Engineer: The target is a DUF2267 domain-containing protein from Salinisphaera.

Target sequence: MQTETLTAAVHNSCPDLDAQRVAQCTLITLDALGEHLSTETGDRVASGLPDDAAGALRSGSRRADTTGESVKIGVFLDKVRTRTELPPEQADSLTYAVAITLAHMLDESRVQLLRDRLPSELDRLFRD

Starting nanobody: QVQLVESGGGLVQAGDSLRLSCAASGRTDSLFYMGWFRQAPGKERERVASIYWSLGGTDYADSVKGRFTISRDNAKRTLYLQMNTLKPEDTAVYYCAAWTGDPDDYWGQGTQVTVSS

The two are predicted to dock like this:
Amino acid sequence: MQTETLTAAVHNSCPDLDAQRVAQCTLITLDALGEHLSTETGDRVASGLPDDAAGALRSGSRRADTTGESVKIGVFLDKVRTRTELPPEQADSLTYAVAITLAHMLDESRVQLLRDRLPSELDRLFRD
Amino acid sequence: QVQLVESGGGLVQAGDSLRLSCAASGRTDSLFYMGWFRQAPGKERERVASIYWSLGGTDYADSVKGRFTISRDNAKRTLYLQMNTLKPEDTAVYYCAAWTGDPDDYWGQGTQVTVSS
């Protein structure tokens, strides 16, 4: 139970895509999510993730280093659609799967930190 | 480790075109993300364009959409930025950057682009 990667868990929610495609698109989604975090928040959240996911999240947060930036969820979803080159419906489903998987893999304090520091519209990604 | 070397910068006039290159060497098998960034004197570094190496998905800053094109040659491990219709506000040091999924990022030394009116 200790070594299931975040990307493998996301693939379970996206069975119509091949595993390598899901893995690459998951990392793109984490990088995009990280662009809405400060470097400090990104590093703290990433320390609770497997190496592949941690690297992608840090890539975004260290590059952007933003805090509290307002963004509408539709704008974020469009960013992921463009970067993954998936059909919109599949890209959106993948985006939600990544968020839910993060919430299950991170401990409670890191989930709380992530949701508190993301722009408020993006908190909708974590709602069941 | 990955080493990045930019080239192709120079002094041009407004309206001109310029093509930047970034040669990647070292352990390039795990390239994940590459991009062009720029920094004008006294300003923060900003993303210009990026590409996800395996999938080819691209993204652009609004200020360069329609004028700049990012591309790659996988065989040469080289990233390009075609810059058309250059404006004085495009004047900056342009940096190539890469991420491989590990916690460290890799940056080139930069190449100067100067656009005179």

Every effect discussed here is a model-based prediction, structures and outcomes alike, and none has been tested at the bench.

Engineer: Step 1, counting residues straight along the chain. Is complex formation with the target favoured or disfavoured by serine 54 to leucine, in the second binding loop (CDR2)?

Analyst: The starting design has no reliably placed complex, so what Ser54 touches is unknown. Formation is predicted to be disfavoured, and the starting design remains the baseline. Leu54 has no trustworthy placement either, so the contacts offer no explanation.

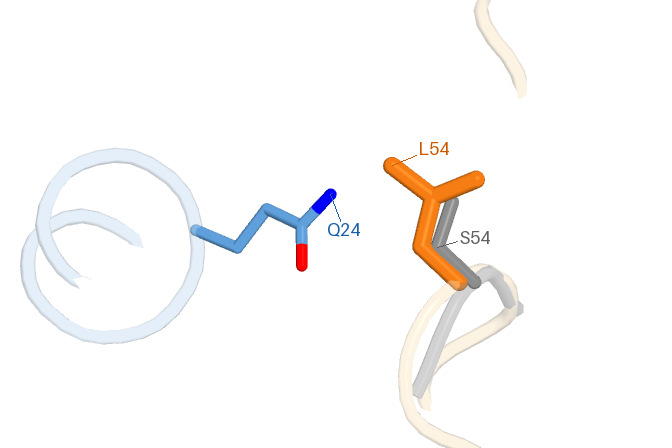
Serine 54 to leucine, with the old side chain in gray, the new one in orange and the target's Gln24 in blue. Throughout, dashed lines are the polar contacts of just the one model drawn; a bond that most other predictions lack is treated as absent in the text.

Engineer: Step 2 stays in CDR2. Should tyrosine 52 to phenylalanine, which removes one hydroxyl, go into the affinity-maturation round?

Analyst: The contacts of Tyr52 are also unknown at this stage. No; the substitution is predicted to undermine binding, and the baseline stands. With no dependable pose before or after, the cause stays open.

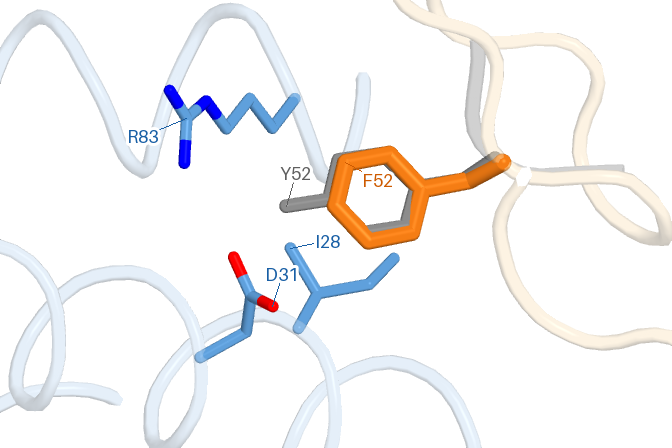
Tyrosine 52 to phenylalanine, with target residues Ile28, Asp31 and Arg83.

Engineer: Step 3 returns to position 54. Would serine 54 to asparagine strengthen how the binder grips the target?

Analyst: Ser54 still has no known contacts. Yes, the predicted grip is far stronger, and asparagine 54 is carried into the new baseline. The complex can now be placed, with Asn54 lightly touching the target's Gln24. Two polar side chains make reasonable neighbours, but so slight a contact doesn't explain so large a gain.

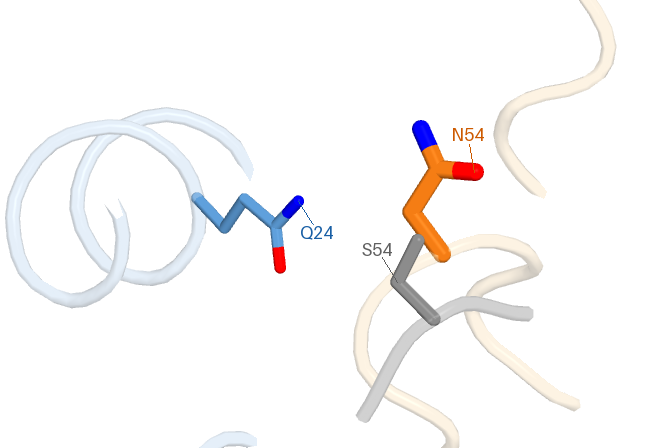
Serine 54 to asparagine, with target residue Gln24.

Engineer: Step 4 pairs tyrosine 33 to isoleucine, in the first binding loop (CDR1), with tyrosine 52 to histidine. Quick sanity check: gain, loss, or wash?

Analyst: In the baseline, Tyr33 packs against the target's Arg63. Tyr52 packs against Ile28, Asp31 and Arg83, and hydrogen-bonds to the last two. The prediction is a heavy loss, so the baseline stays. The variant can't be placed with confidence, leaving no new contacts to read. Both replacements are smaller than tyrosine and probably cover less of the target, but the pair can't be separated.

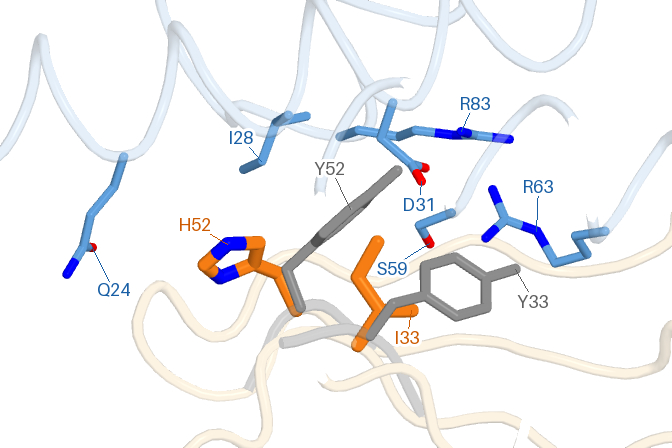
Tyrosine 33 to isoleucine and tyrosine 52 to histidine, laid onto the earlier design's pose, with target residues including Ile28, Asp31, Arg63 and Arg83.

Engineer: Step 5 changes two CDR2 residues: asparagine 54 to leucine and glycine 57 to arginine. How would you characterise the impact on the bound state?

Analyst: Asn54 grazes the target's Gln24, and Gly57 lightly meets Arg83 and Glu85. The bound state is predicted to be severely destabilised, and the baseline is kept. No reliable pose survives. Arginine 57 would bring positive charge towards the target's Arg83, a plausible problem, though leucine 54 may contribute as much.

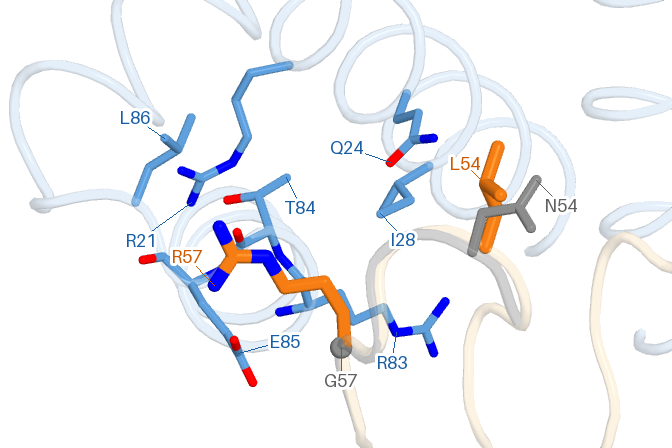
Asparagine 54 to leucine and glycine 57 to arginine, laid onto the earlier design's pose, with target residues including Gln24, Arg83 and Glu85.

Engineer: Step 6 moves to the third binding loop (CDR3). Consider aspartate 105 to serine. Does it raise, lower, or preserve binding to the target?

Analyst: Asp105 makes only a marginal contact with the target's Arg62. Binding is predicted to be about preserved, so the substitution isn't adopted. Ser105 has no lasting contact with the target. Although serine gives up the negative charge, the original contact was so slight that there was probably little to lose.

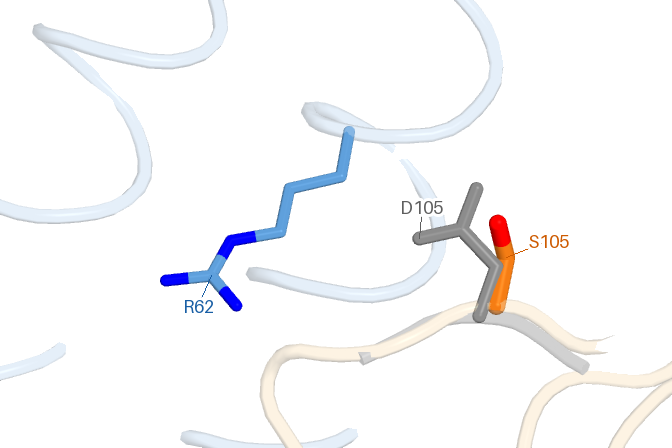
Aspartate 105 to serine, with target residue Arg62.

Engineer: Step 7 combines phenylalanine 32 to isoleucine in CDR1 with leucine 55 to asparagine in CDR2. Is complex formation favoured or disfavoured?

Analyst: Phe32 packs against Leu27, Asp31, Ala56 and Ser59 of the target, while Leu55 covers Ile28 and Thr84. Formation is predicted to be strongly disfavoured, and the baseline holds. The pose is no longer dependable. Isoleucine lacks the aromatic ring, and asparagine puts a polar group where leucine met Ile28; either could hurt, and this step can't say which does.

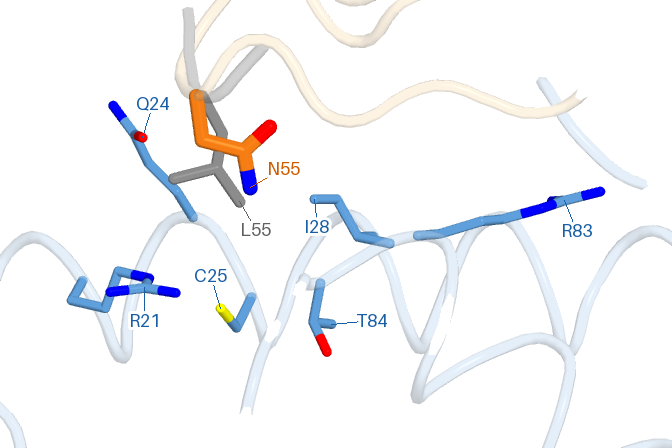
Phenylalanine 32 to isoleucine and leucine 55 to asparagine, laid onto the earlier design's pose, with target residues including Gln24, Ile28 and Thr84.

Engineer: Step 8 takes tyrosine 33 to phenylalanine and tyrosine 52 to asparagine. Should the pair go into the affinity-maturation round?

Analyst: These are the tyrosines that meet Arg63 and the Ile28, Asp31 and Arg83 group. No; the pair is predicted to undermine binding badly, so neither is adopted. Again there is no confident placement. Asparagine 52 is much smaller than tyrosine and has no ring to lay against Ile28, a likely contributor, but phenylalanine 33 isn't cleared.

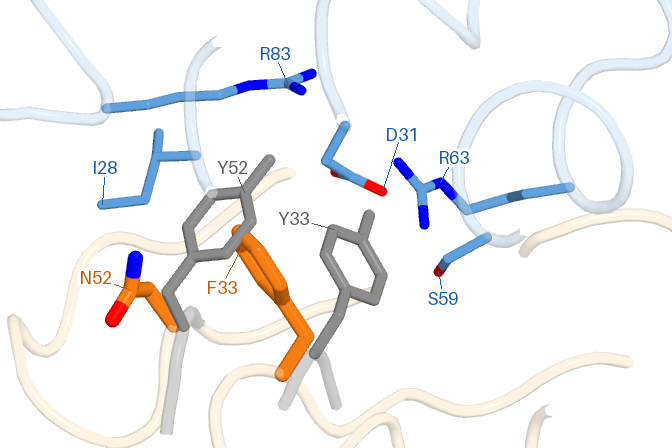
Tyrosine 33 to phenylalanine and tyrosine 52 to asparagine, with target residues Ile28, Asp31, Ser59, Arg63 and Arg83.

Engineer: Step 9 tests position 33 alone. Would tyrosine 33 to histidine strengthen how the binder grips the target?

Analyst: Tyr33 packs against the target's Arg63. No, the grip is predicted to weaken, and tyrosine stays. His33 hydrogen-bonds to Arg63 instead of packing on it. The binder's framework residue Phe37 now packs there, while Leu55 loses Thr84. Histidine's smaller side chain probably offers less surface, which the new hydrogen bond doesn't seem to repay.

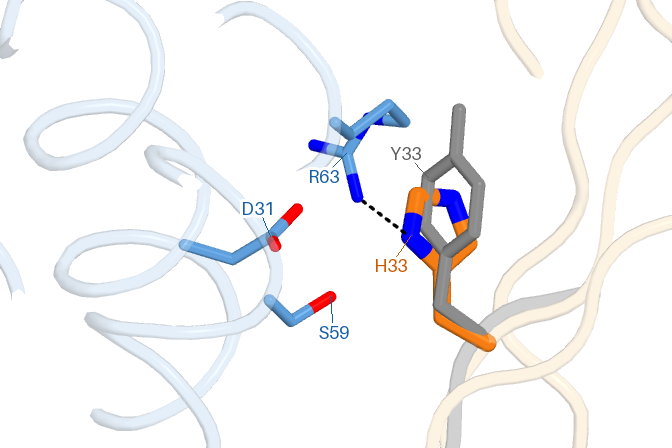
Tyrosine 33 to histidine, with target residues Asp31, Ser59 and Arg63.

Engineer: Step 10 adds a single hydroxyl: phenylalanine 32 to tyrosine. Gain, loss, or wash?

Analyst: Phe32 sits against the target's Leu27, Asp31, Ala56 and Ser59. A large loss is predicted, and the baseline is unchanged. Tyr32 has no reliable pose. The added polar group may suit the nonpolar surface of Leu27 and Ala56 poorly.

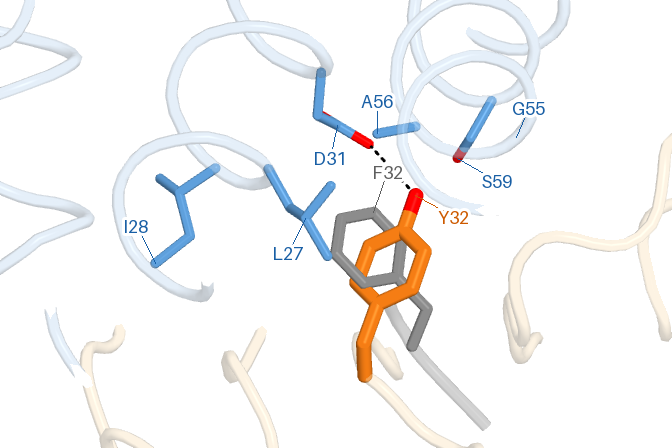
Phenylalanine 32 to tyrosine, with target residues including Leu27, Asp31, Ala56 and Ser59.

Engineer: Step 11 goes to the end of CDR2, with threonine 58 to serine and aspartate 59 to glycine. How would you characterise the impact on the bound state?

Analyst: Thr58 brushes the target's Thr82, Arg83 and Glu85, whereas Asp59 forms a salt bridge with Arg83. The bound state is predicted to be strongly destabilised, so both original residues stay. The complex loses its confident placement. Glycine can't replace aspartate's negative charge, the likelier cause, though this pair alone doesn't prove it.

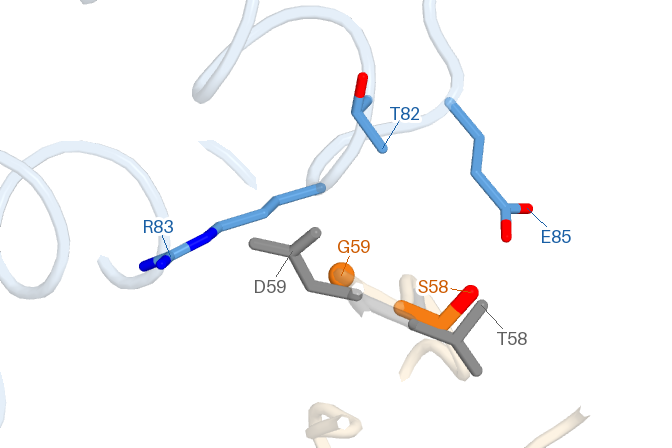
Threonine 58 to serine and aspartate 59 to glycine, with target residues Thr82, Arg83 and Glu85.

Engineer: Step 12 makes two CDR3 substitutions: glycine 101 to leucine and proline 103 to valine. Do they raise, lower, or preserve binding?

Analyst: Gly101 lightly touches the target's Gly55, and the backbone of Pro103 hydrogen-bonds to Arg62. Binding is predicted to rise greatly, and both substitutions enter the new baseline. Leu101 now packs against Asp52, Gly55 and Ala56. Val103 packs against Arg58 and keeps the backbone hydrogen bond. The added side-chain surface probably helps, but the gain belongs to the pair.

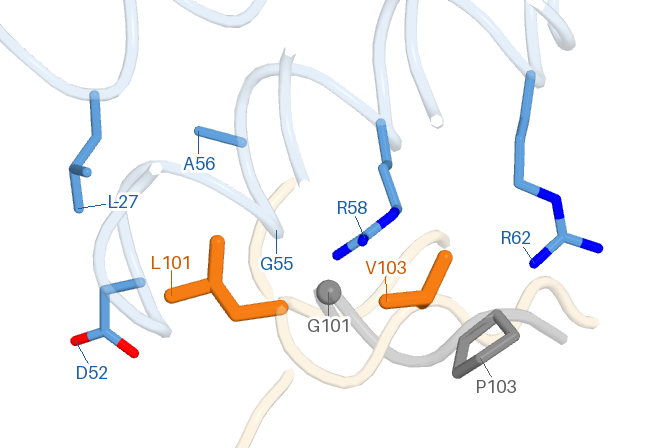
Glycine 101 to leucine and proline 103 to valine, with target residues including Asp52, Gly55, Ala56, Arg58 and Arg62.

Engineer: Step 13 isolates position 58 with threonine 58 to glycine. Is complex formation favoured or disfavoured?

Analyst: Thr58 has only light contacts with Thr82, Arg83 and Glu85. Neither; formation is predicted to be about unaffected, and the baseline keeps threonine. Gly58 still grazes Thr82. Nearby, Leu55 picks up Gln24 and Gly57 gains a backbone-to-backbone hydrogen bond with Arg83, while the binder's Trp99 loses Ser59. The threonine side chain apparently contributes little.

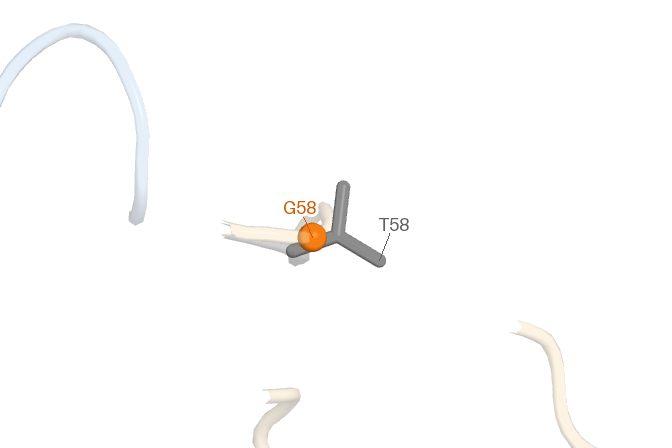
Threonine 58 to glycine, with no target residue close enough to be drawn.

Engineer: Step 14 repeats phenylalanine 32 to tyrosine, now on the current baseline. Should it go into the affinity-maturation round?

Analyst: Phe32 has the same four neighbours: Leu27, Asp31, Ala56 and Ser59. No; it is again predicted to undermine binding heavily, and phenylalanine stays. This time the contacts are visible. Tyr32's side chain hydrogen-bonds to the backbone of Leu27 and still packs against Asp31, but the other packing goes, as does Trp99's contact with Ser59. One hydrogen bond seems a poor trade for that lost packing.

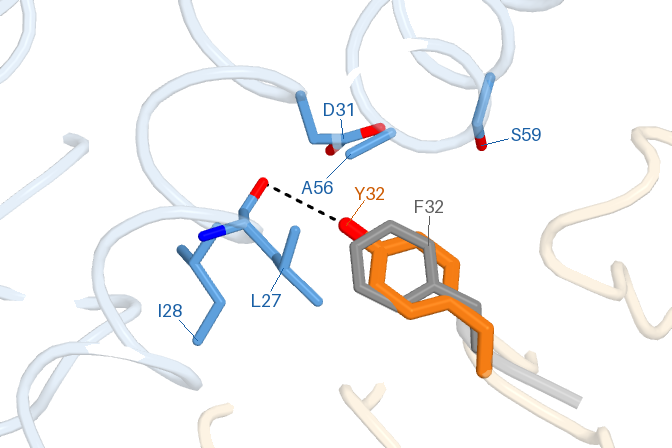
Phenylalanine 32 to tyrosine on the current baseline, with target residues Leu27, Ile28, Asp31, Ala56 and Ser59.

Engineer: Step 15 tries phenylalanine 32 to serine. Would it strengthen how the binder grips the target?

Analyst: The same four-residue packing is at stake. No, the grip is predicted to weaken greatly, and the baseline remains. The pose is lost. Serine is small and polar, so it probably can't fill the space the aromatic ring occupies.

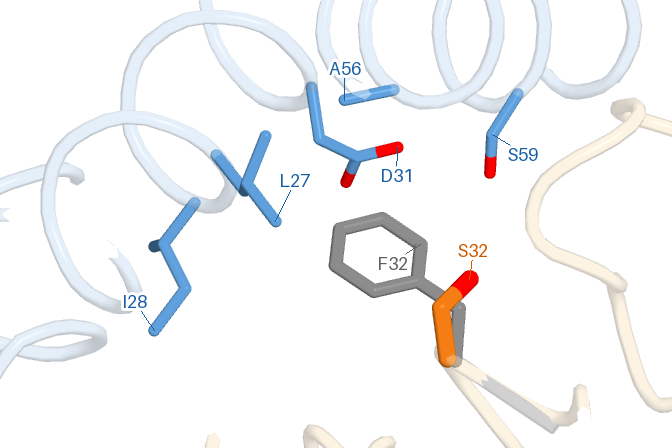
Phenylalanine 32 to serine, laid onto the earlier design's pose, with target residues Leu27, Ile28, Asp31, Ala56 and Ser59.

Engineer: Step 16 combines tyrosine 52 to phenylalanine with valine 103 to proline. Gain, loss, or wash?

Analyst: Tyr52 packs against Ile28, Asp31 and Arg83 and hydrogen-bonds to the latter two; Val103 packs against Arg58 and holds Arg62 through its backbone. Roughly a wash, by prediction, so the baseline is retained. Phe52 keeps all the packing but loses the hydrogen bonds, and Pro103 keeps both of its contacts. The ring's packing may therefore matter more than the hydroxyl here, although the same change at 52 ranked worse on the starting design.

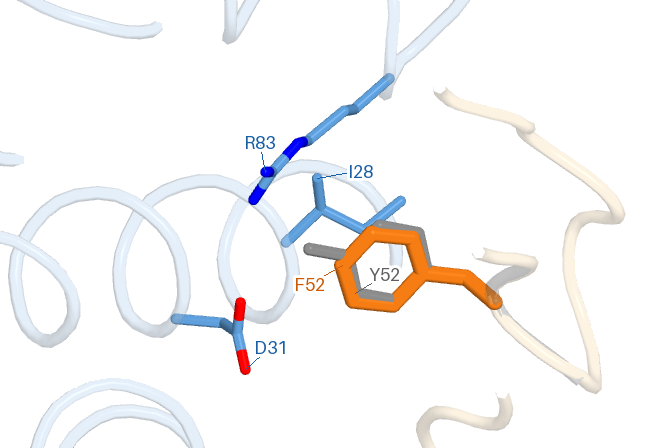
Tyrosine 52 to phenylalanine, with target residues Ile28, Asp31 and Arg83.

Engineer: Step 17 pairs tyrosine 52 to isoleucine with glycine 57 to leucine. What is the impact on the bound state?

Analyst: Tyr52 has the contacts just described, and Gly57 lightly touches Arg83 and Glu85. The bound state is predicted to be severely destabilised, and neither substitution is kept. No confident pose remains. Isoleucine has no aromatic ring, and leucine 57 adds nonpolar bulk beside charged residues; the two effects can't be divided.

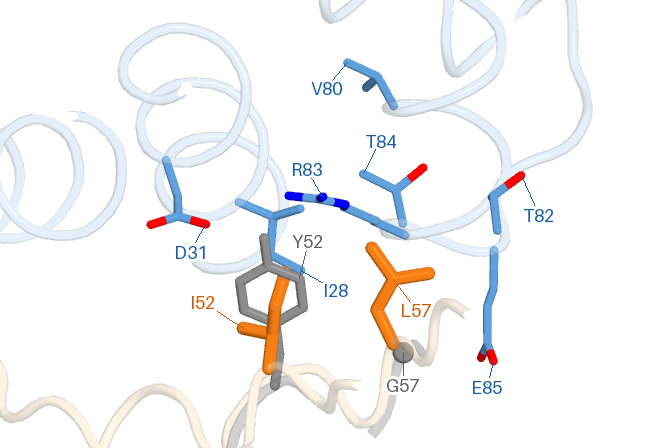
Tyrosine 52 to isoleucine and glycine 57 to leucine, laid onto the earlier design's pose, with target residues including Ile28, Asp31, Arg83 and Glu85.

Engineer: Which design stands at the end?

Analyst: The baseline from step 12, which carries asparagine 54, leucine 101 and valine 103. It is predicted to be far better than the starting design.

Final nanobody: QVQLVESGGGLVQAGDSLRLSCAASGRTDSLFYMGWFRQAPGKERERVASIYWNLGGTDYADSVKGRFTISRDNAKRTLYLQMNTLKPEDTAVYYCAAWTLDVDDYWGQGTQVTVSS

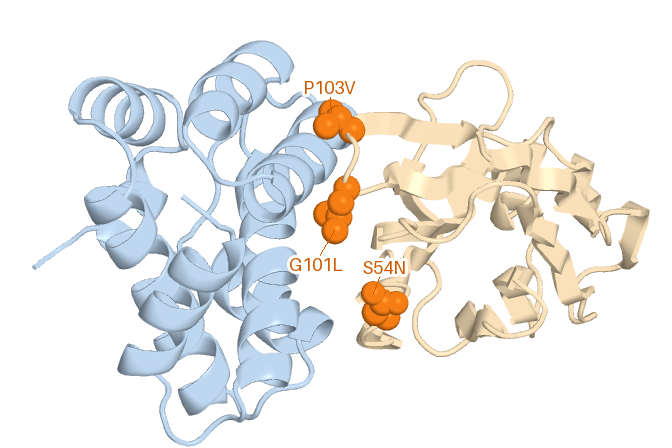
The whole final complex, with the target in pale blue, the binder in pale orange and the side chains that differ from the start as orange spheres.

Engineer: What does this target want from a binder?

Analyst: The predictions favor aromatic and nonpolar side chains over the helical surface, plus negative charge facing its arginines. Position 32 is the strictest: keep phenylalanine, since tyrosine and serine each fail alone. Keep tyrosine at 33 against Arg63; histidine is worse, and the other replacements were tried only in pairs. At 52, keep a large aromatic ring. Phenylalanine is tolerated in the later design, alongside proline 103, but not in the starting one.

Leucine 55 suits Ile28 and Thr84, though its replacement was tested only with a change at 32. Leucine 101 adds packing on Asp52, Gly55 and Ala56, and position 103 should keep its backbone hydrogen bond to Arg62. Valine and proline both do so, which hints that leucine 101 drives much of the step 12 gain.

Aspartate 59 is worth keeping for its salt bridge with Arg83; glycine at 58 being tolerated adds to the suspicion that losing this aspartate caused the failure in step 11. Aspartate 105 looked dispensable before step 12, but it forms a salt bridge with Arg62 in the final model and hasn't been retested there.

At 54, asparagine is favored and leucine is best avoided. Leave glycine at 57, with the caution that arginine and leucine were each tried there only beside another change. More generally, avoid polar groups where phenylalanine 32 packs, small replacements for the key aromatics, and new positive charge near the target's arginines.